Engineer: The target is a RelE/ParE family toxin from a type II toxin-antitoxin system in Thalassospira. The site poses a problem of mixed charge: a helical face rich in lysine and arginine, with scattered acids, runs into a strongly acidic loop. A binder has to answer both charges and still find some greasy surface to hold.

Target toxin: MQPKQARRIRDVIKLIAENPARDDLDIKKMVNMDAYRVRVGQYRVIYSEDGHILDVIRVGVRGDVYKA

Starting antibody Fv, VH and VL: VH: EVQLVESGGNLVQPGGSLRLSCEVSGFTISDHPMSWVRQAPGQGLEWLSIISSSGNTKYAESVKDRFTISRPDSKNTLYLQMNSLRAEDTGTYFCARIDKFYPLAMDVWGQGTTVTVSS VL: DIQMTQSPSSLSASVGDRVTITCQASQDIGSFLNWYQQKPGKAPKLLIYGADLSATGVSSKFSGSGSGTHFTLTISSLQPEDIATYYCQQHYSSLASFGGGTKVEIK

Analyst: Residues are numbered sequentially along each chain. Every structure and ranking we discuss is a model's prediction; none is a laboratory measurement. In the starting model, VH Ser52, Ser54 and Asn56 meet the toxin's Asp23, VH Tyr102 lies on its Arg8, and VL Asp52 pairs with its Arg7.

Engineer: Trial 1 is VH Asn56Arg + VH Tyr102Val. Tell me whether it gains or loses affinity for the target.

Analyst: It loses predicted affinity, by a wide margin, so the start remains the best design so far. Asn56, in CDR-H2, hydrogen-bonds to target Asp23; Tyr102, in CDR-H3, packs against target Arg8. With both changes the model settles on no reliable placement, so there are no new contacts to read. Arginine's charge should suit Asp23, so charge alone doesn't explain the drop, and the two changes can't be separated.

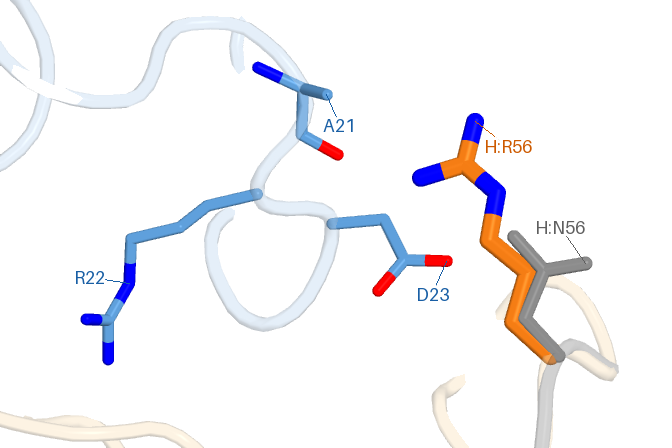
VH Asn56Arg laid onto the earlier design's pose, with the old side chain gray, the new one orange, and target Ala21, Arg22 and Asp23 blue. Each close-up shows one of several predicted models, with close polar atoms joined by dashes; a bond that most other predictions lack is treated as absent in the text.

Engineer: Trial 2 is VH Tyr102Asp + VL Leu53Trp. Should it be considered a downgrade from the best design so far?

Analyst: No, it is a predicted upgrade, and both changes are carried forward. Tyr102 only packed on target Arg8, whereas Asp102 forms a salt bridge with it. In CDR-L2, Leu53 lay on target Lys4 and Arg8; Trp53 covers Lys4 and Gln5. An acid facing Arg8 is a plausible reason for the gain, but the whole pose shifts and the changes came together, so neither earns sole credit.

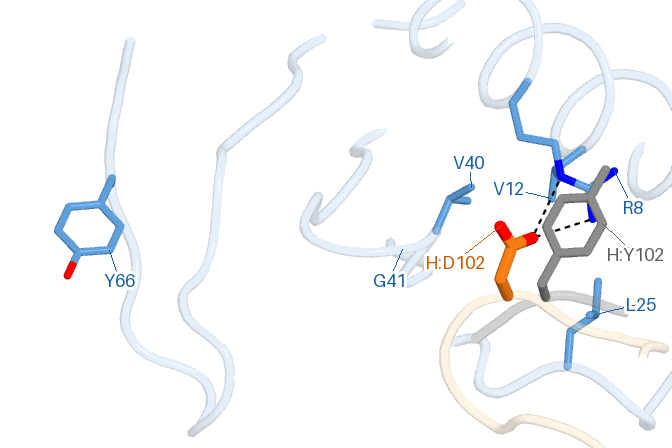
VH Tyr102Asp beside target Arg8, Val12, Leu25, Val40, Gly41 and Tyr66.

Engineer: Trial 3 is VL Tyr92Arg. If we make it, do we lose affinity?

Analyst: Yes, predicted affinity falls, and Tyr92 stays. This CDR-L3 residue packs on target Leu15, hydrogen-bonds to Glu18, and uses its backbone to reach Arg22. Arg92 keeps the packing and the backbone bond, and even makes a salt bridge with Glu18. VH Phe101 also gains packing on Asp26. The contacts don't explain the loss; the missing aromatic ring may matter.

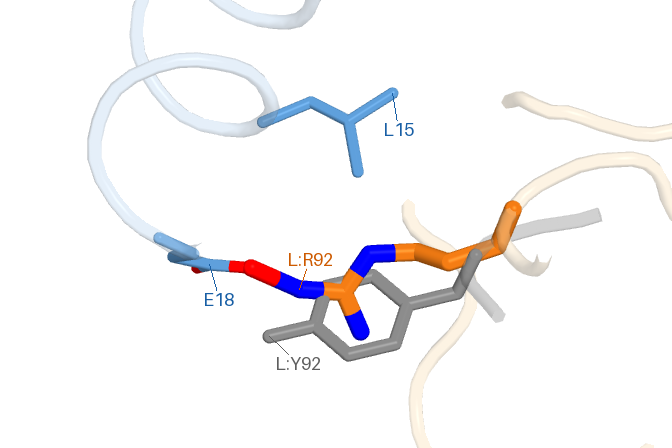
VL Tyr92Arg with target Leu15 and Glu18.

Engineer: Trial 4 is VL Ser94His. Would that be an affinity-maturing change?

Analyst: No, predicted affinity stays flat, and Ser94 is kept. Also in CDR-L3, Ser94 makes only marginal contact with target Arg22 and Asp24. His94 grazes the same pair plus Asn19, while VL Asp52 loses its packing on Lys4. The larger side chain probably adds little because it finds no firm contact.

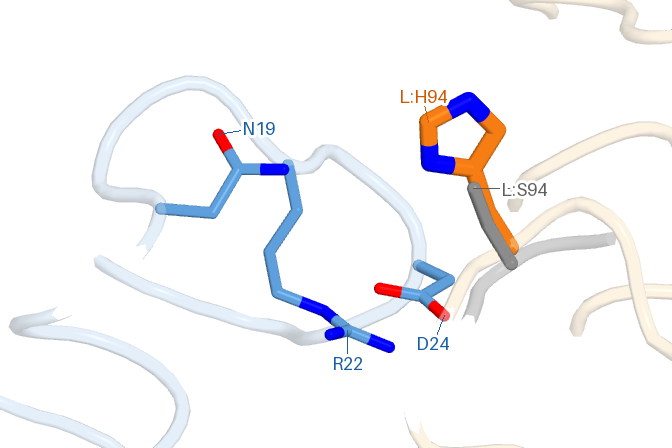
VL Ser94His near target Asn19, Arg22 and Asp24.

Engineer: Trial 5 is VH Leu104Ile. Does it gain or lose affinity for the target?

Analyst: Neither; predicted affinity is about unchanged, and Leu104 stays. This CDR-H3 side chain moves its packing from target Asp24 to neighboring Leu25, and VL Asp52 again loses packing on Lys4. Leucine and isoleucine are alike in size and greasiness, which likely accounts for the tie.

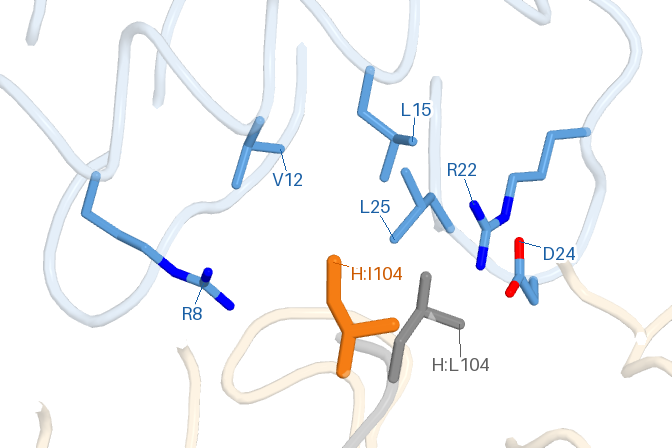
VH Leu104Ile with target Arg8, Val12, Leu15, Arg22, Asp24 and Leu25.

Engineer: Trial 6 returns to VL position 94 with Ser94Ile. Is this one a downgrade?

Analyst: No, a predicted upgrade, and Ile94 is carried forward. Where Ser94 merely grazed Arg22 and Asp24, Ile94 packs firmly on target Asp24. The gain comes even though VL Asp52 loses packing on Lys4. Extra nonpolar bulk probably helps here, even beside an acidic residue, since a side chain also has carbon atoms to cover.

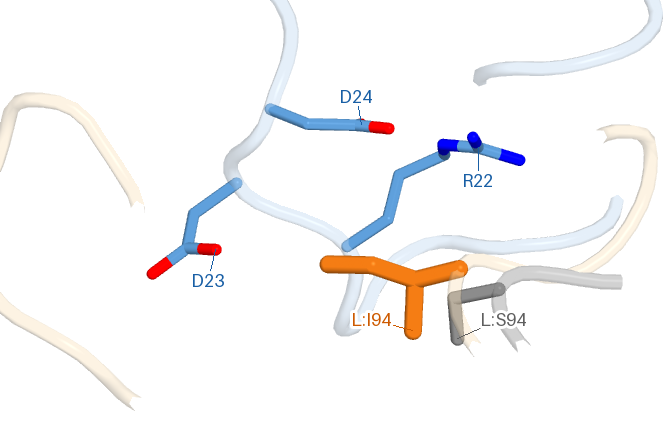
VL Ser94Ile with target Arg22, Asp23 and Asp24.

Engineer: Trial 7 is VH Asp102Tyr + VL Ile94Val. If we make both, do we lose affinity?

Analyst: Yes, predicted affinity falls, so Asp102 and Ile94 remain. Tyr102 goes back to packing on target Arg8, without the salt bridge. Val94 packs on Arg22 instead of Asp24. VL Asp52 gains a salt bridge with Lys4, but that doesn't rescue the pair. Losing the charge match at Arg8 may contribute, though the trial can't say which change costs more.

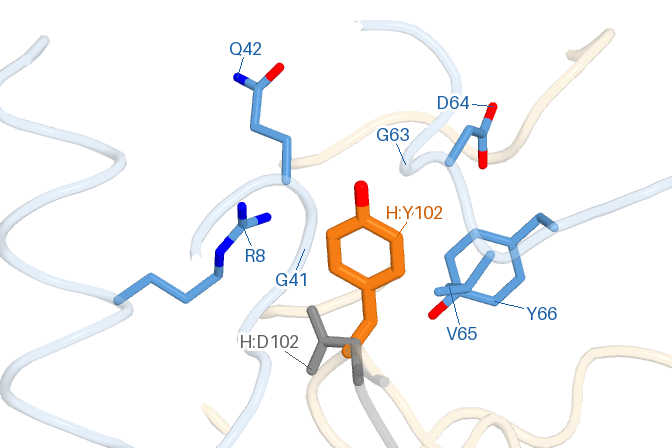
VH Asp102Tyr with target Arg8, Gly41, Gln42, Gly63, Asp64, Val65 and Tyr66.

Engineer: Trial 8 is VH Asp102Trp + VL Ser93Gln. Would this combination be affinity-maturing?

Analyst: No, it is predicted to erode affinity severely, and neither change is kept. Trp102 packs on target Arg8, Val12 and Val40, with backbone hydrogen bonds to Arg39 and Gly41, but the salt bridge to Arg8 is gone. In CDR-L3, Gln93 grazes Arg22 just as Ser93 did. Elsewhere, VL Asp52 pairs with Arg8 and VL Ile94 packs on Arg22. More contacts don't mean a better design; tryptophan's bulk, or its lack of charge, may be the problem.

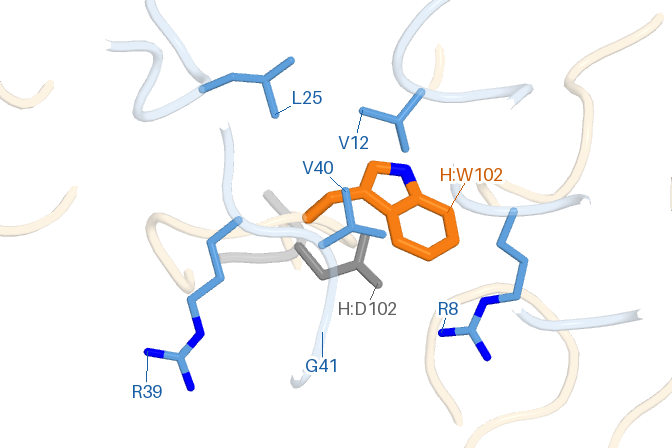
VH Asp102Trp with target Arg8, Val12, Leu25, Arg39, Val40 and Gly41.

Engineer: Trial 9 is VL Ser31Arg. Tell me whether it gains or loses affinity.

Analyst: It gains predicted affinity, and Arg31 is carried forward. Ser31, in CDR-L1, hydrogen-bonds to target Asp11. Arg31 replaces that with a salt bridge to Asp11 and packs on Arg7, despite the like charge there. VL Asp52 also gains a salt bridge with Lys4. The attraction to Asp11 plausibly outweighs the repulsion from Arg7.

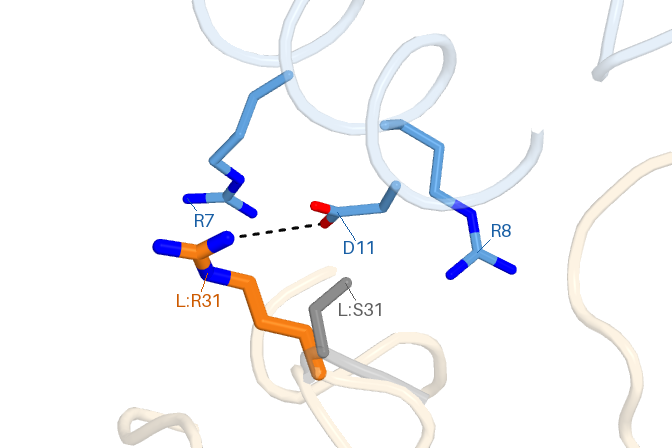
VL Ser31Arg with target Arg7, Arg8 and Asp11.

Engineer: Trial 10 is VL Asp52Ser. Is it a downgrade from the best design so far?

Analyst: Yes, a large predicted downgrade, and Asp52 stays. This CDR-L2 residue forms salt bridges with target Lys4 and Arg7, and its backbone hydrogen-bonds to Lys4. With Ser52 the model finds no dependable pose. Serine has no charge to offer two basic residues, which probably explains much of the loss.

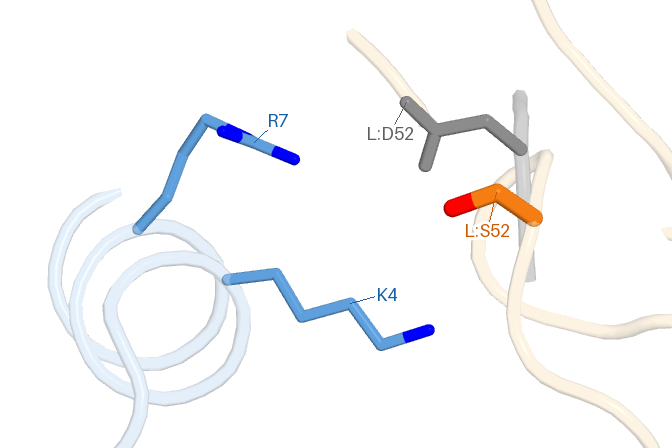
VL Asp52Ser with target Lys4 and Arg7.

Engineer: Trial 11 is VH Asp31Thr, in CDR-H1. Do we lose affinity?

Analyst: No, predicted affinity is about the same, and Asp31 is retained. Neither Asp31 nor Thr31 holds a steady contact with the target, so a flat result is what the model would lead us to expect.

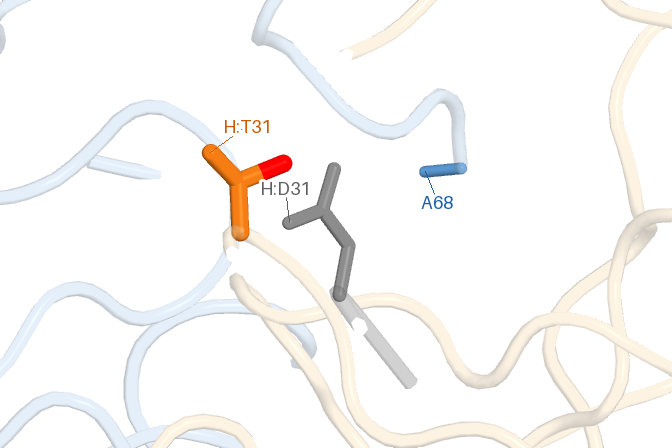
VH Asp31Thr, with target Ala68 drawn nearby.

Engineer: Trial 12 is VL Arg31Gly + VL Tyr92His. Would it be affinity-maturing?

Analyst: No, it is predicted to erode affinity, so both original residues stay. Gly31 loses the salt bridge to target Asp11 and the packing on Arg7, only brushing Arg8. His92 keeps Tyr92's contacts with Leu15, Glu18 and Arg22. VL Phe32 gains packing on Arg8 while VL Trp53 loses it. The contacts point toward the lost arginine, but the pairing leaves that unproven.

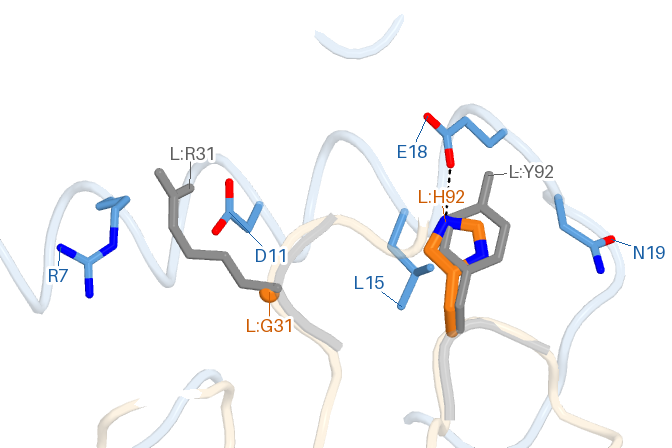
VL Arg31Gly and VL Tyr92His with target Arg7, Asp11, Leu15, Glu18 and Asn19.

Engineer: Trial 13 is VH Asp102His, on its own. Does it gain or lose affinity?

Analyst: It loses predicted affinity, and Asp102 stays. His102 keeps the packing on target Gly41 but drops the salt bridge to Arg8. Because this change stands alone, it is the clearest sign that the negative charge at 102 matters.

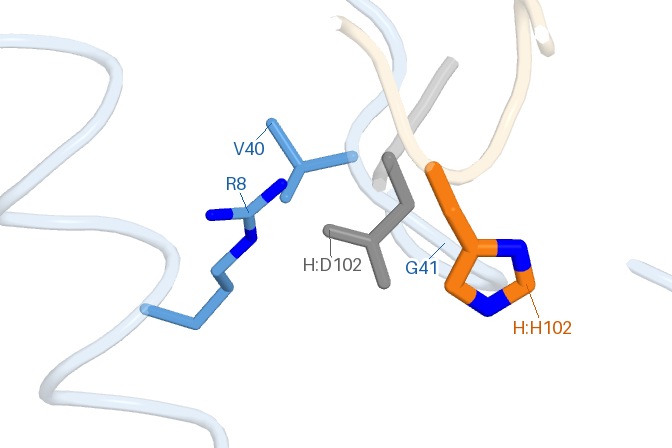
VH Asp102His with target Arg8, Val40 and Gly41.

Engineer: Trial 14 is VH Ser52Leu + VH Asp102Asn. Upgrade, downgrade or lateral move?

Analyst: A large predicted downgrade; neither change is adopted. In CDR-H2, Ser52 hydrogen-bonds to target Asp23, while Leu52 only packs on Asp23 and Asp24. Asn102 still hydrogen-bonds to Arg8, but without a salt bridge. VH Pro33 loses packing on Asp24, VH Ser54 its bond to Asp23, and VL His91 its backbone bond to Arg22. Both changes swap polar or charged pairing for something weaker, a likely cause, but their shares are unknown.

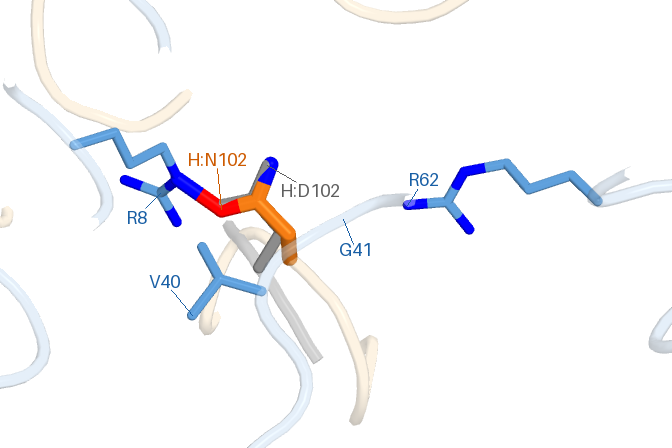
VH Asp102Asn with target Arg8, Val40, Gly41 and Arg62.

Engineer: Trial 15 is VL Asp52Tyr. If we make it, do we lose affinity?

Analyst: Yes, predicted affinity falls sharply, and Asp52 remains. The salt bridges to target Lys4 and Arg7 are again at stake, and again no trustworthy pose emerges. An aromatic ring probably can't stand in for the acid.

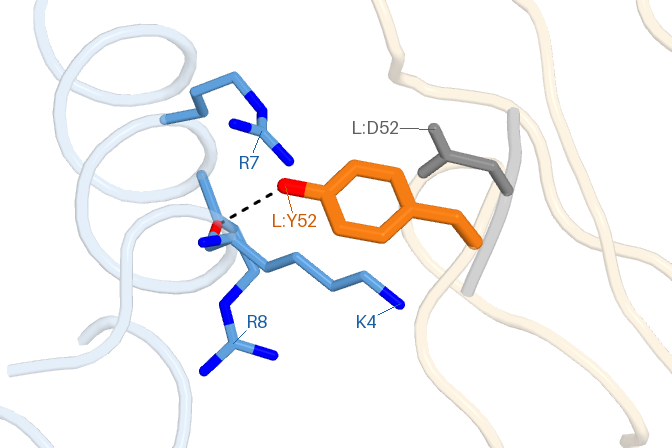
VL Asp52Tyr with target Lys4, Arg7 and Arg8.

Engineer: Trial 16 is VL Arg31Lys + VL Asp52Asn. Would it mature affinity?

Analyst: No, it is predicted to erode affinity badly, and both residues stay as they were. Before the change, Arg31 pairs with target Asp11 and Asp52 with Lys4 and Arg7. Afterwards the model commits to no pose. Asparagine resembles aspartate in size but is uncharged, so lost charge is a likely factor, though Lys31 may contribute.

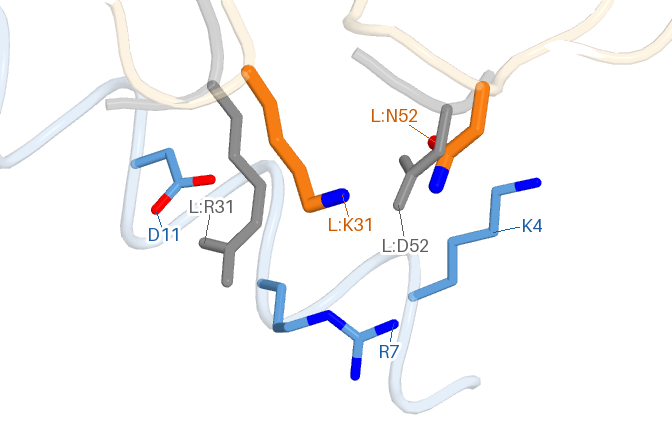
VL Arg31Lys and VL Asp52Asn with target Lys4, Arg7 and Asp11.

Engineer: Trial 17 is VH Pro103Lys + VL Gly30Ile. Does it gain or lose affinity?

Analyst: It gains predicted affinity, and both changes are carried forward. In CDR-H3, Pro103 hardly meets target Arg8; Lys103 hydrogen-bonds to it through its backbone. In CDR-L1, Gly30 has no steady contact, while Ile30 packs on Asp11 and Lys14. VL Tyr49 also gains packing on Arg8. Ile30's added nonpolar surface may help, but the two contributions aren't isolated.

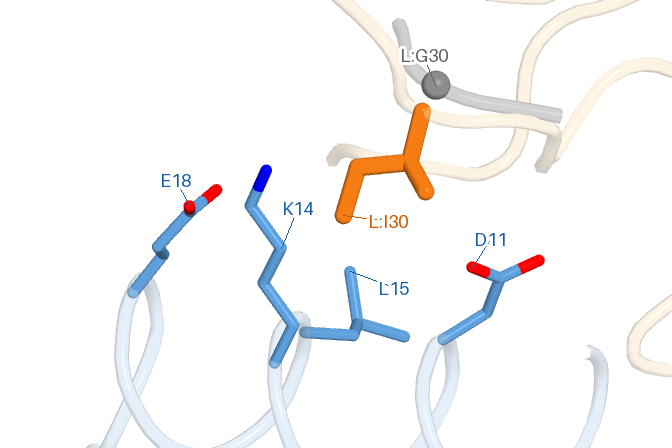
VL Gly30Ile with target Asp11, Lys14, Leu15 and Glu18.

Engineer: Trial 18 is VH Ser54Arg + VL Arg31Lys. Is it a downgrade?

Analyst: No, essentially a lateral move by prediction, so neither change is adopted. Ser54, in CDR-H2, hydrogen-bonds to target Asp23; Arg54 instead bonds to the backbone of Ile27. Lys31 still packs on Arg7 but loses the salt bridge to Asp11. One change may offset the other; the contacts can't settle it.

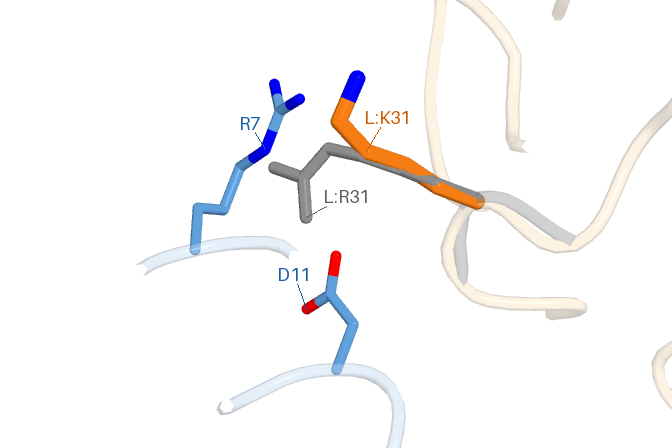
VL Arg31Lys with target Arg7 and Asp11.

Engineer: Which design ends up best overall?

Analyst: The one from trial 17, predicted to be far better than the start. It carries VH Tyr102Asp and Pro103Lys, and VL Gly30Ile, Ser31Arg, Leu53Trp and Ser94Ile.

Final design, VH and VL: VH: EVQLVESGGNLVQPGGSLRLSCEVSGFTISDHPMSWVRQAPGQGLEWLSIISSSGNTKYAESVKDRFTISRPDSKNTLYLQMNSLRAEDTGTYFCARIDKFDKLAMDVWGQGTTVTVSS VL: DIQMTQSPSSLSASVGDRVTITCQASQDIIRFLNWYQQKPGKAPKLLIYGADWSATGVSSKFSGSGSGTHFTLTISSLQPEDIATYYCQQHYSILASFGGGTKVEIK

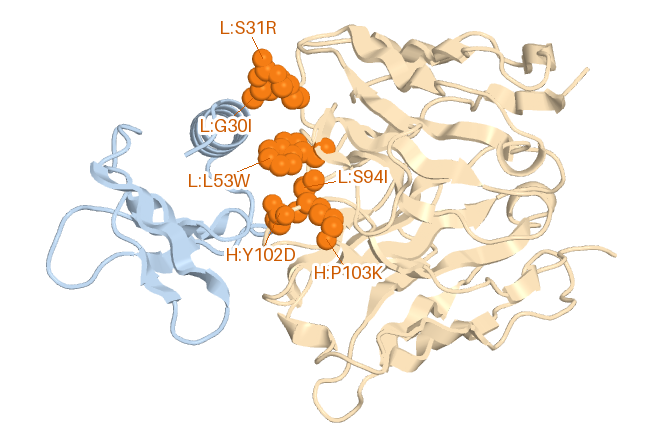
The whole final complex, with the target pale blue, the binder pale orange, and side chains that differ from the start as orange spheres.

Engineer: So what does this target want from a binder?

Analyst: Above all, the predictions favor acids facing the basic helix. VL 52 should stay aspartate, opposite Lys4 and Arg7: serine and tyrosine each fail badly alone, and asparagine fails alongside another change. VH 102 also favors aspartate, opposite Arg8. Histidine alone is worse, and tyrosine, tryptophan and asparagine fare worse in combinations.

Engineer: And around the target's own acids?

Analyst: VL 31 favors arginine over serine, pairing with Asp11; lysine remains unresolved. Small polar residues at VH 52, 54 and 56 suit Asp23, though the evidence there comes only from paired changes. VL 94 favors isoleucine over serine, while histidine adds nothing. VL 92 favors tyrosine over arginine, even though arginine gains a salt bridge. Tryptophan at VL 53, isoleucine at VL 30 and lysine at VH 103 belong to improved designs, but their separate worth is untested.

Engineer: What should a designer avoid?

Analyst: Neutralizing the acids at VL 52 and VH 102, and trusting contact lists too far. The tryptophan at VH 102 and the arginine at VL 92 both look well connected, yet both designs are predicted to be worse.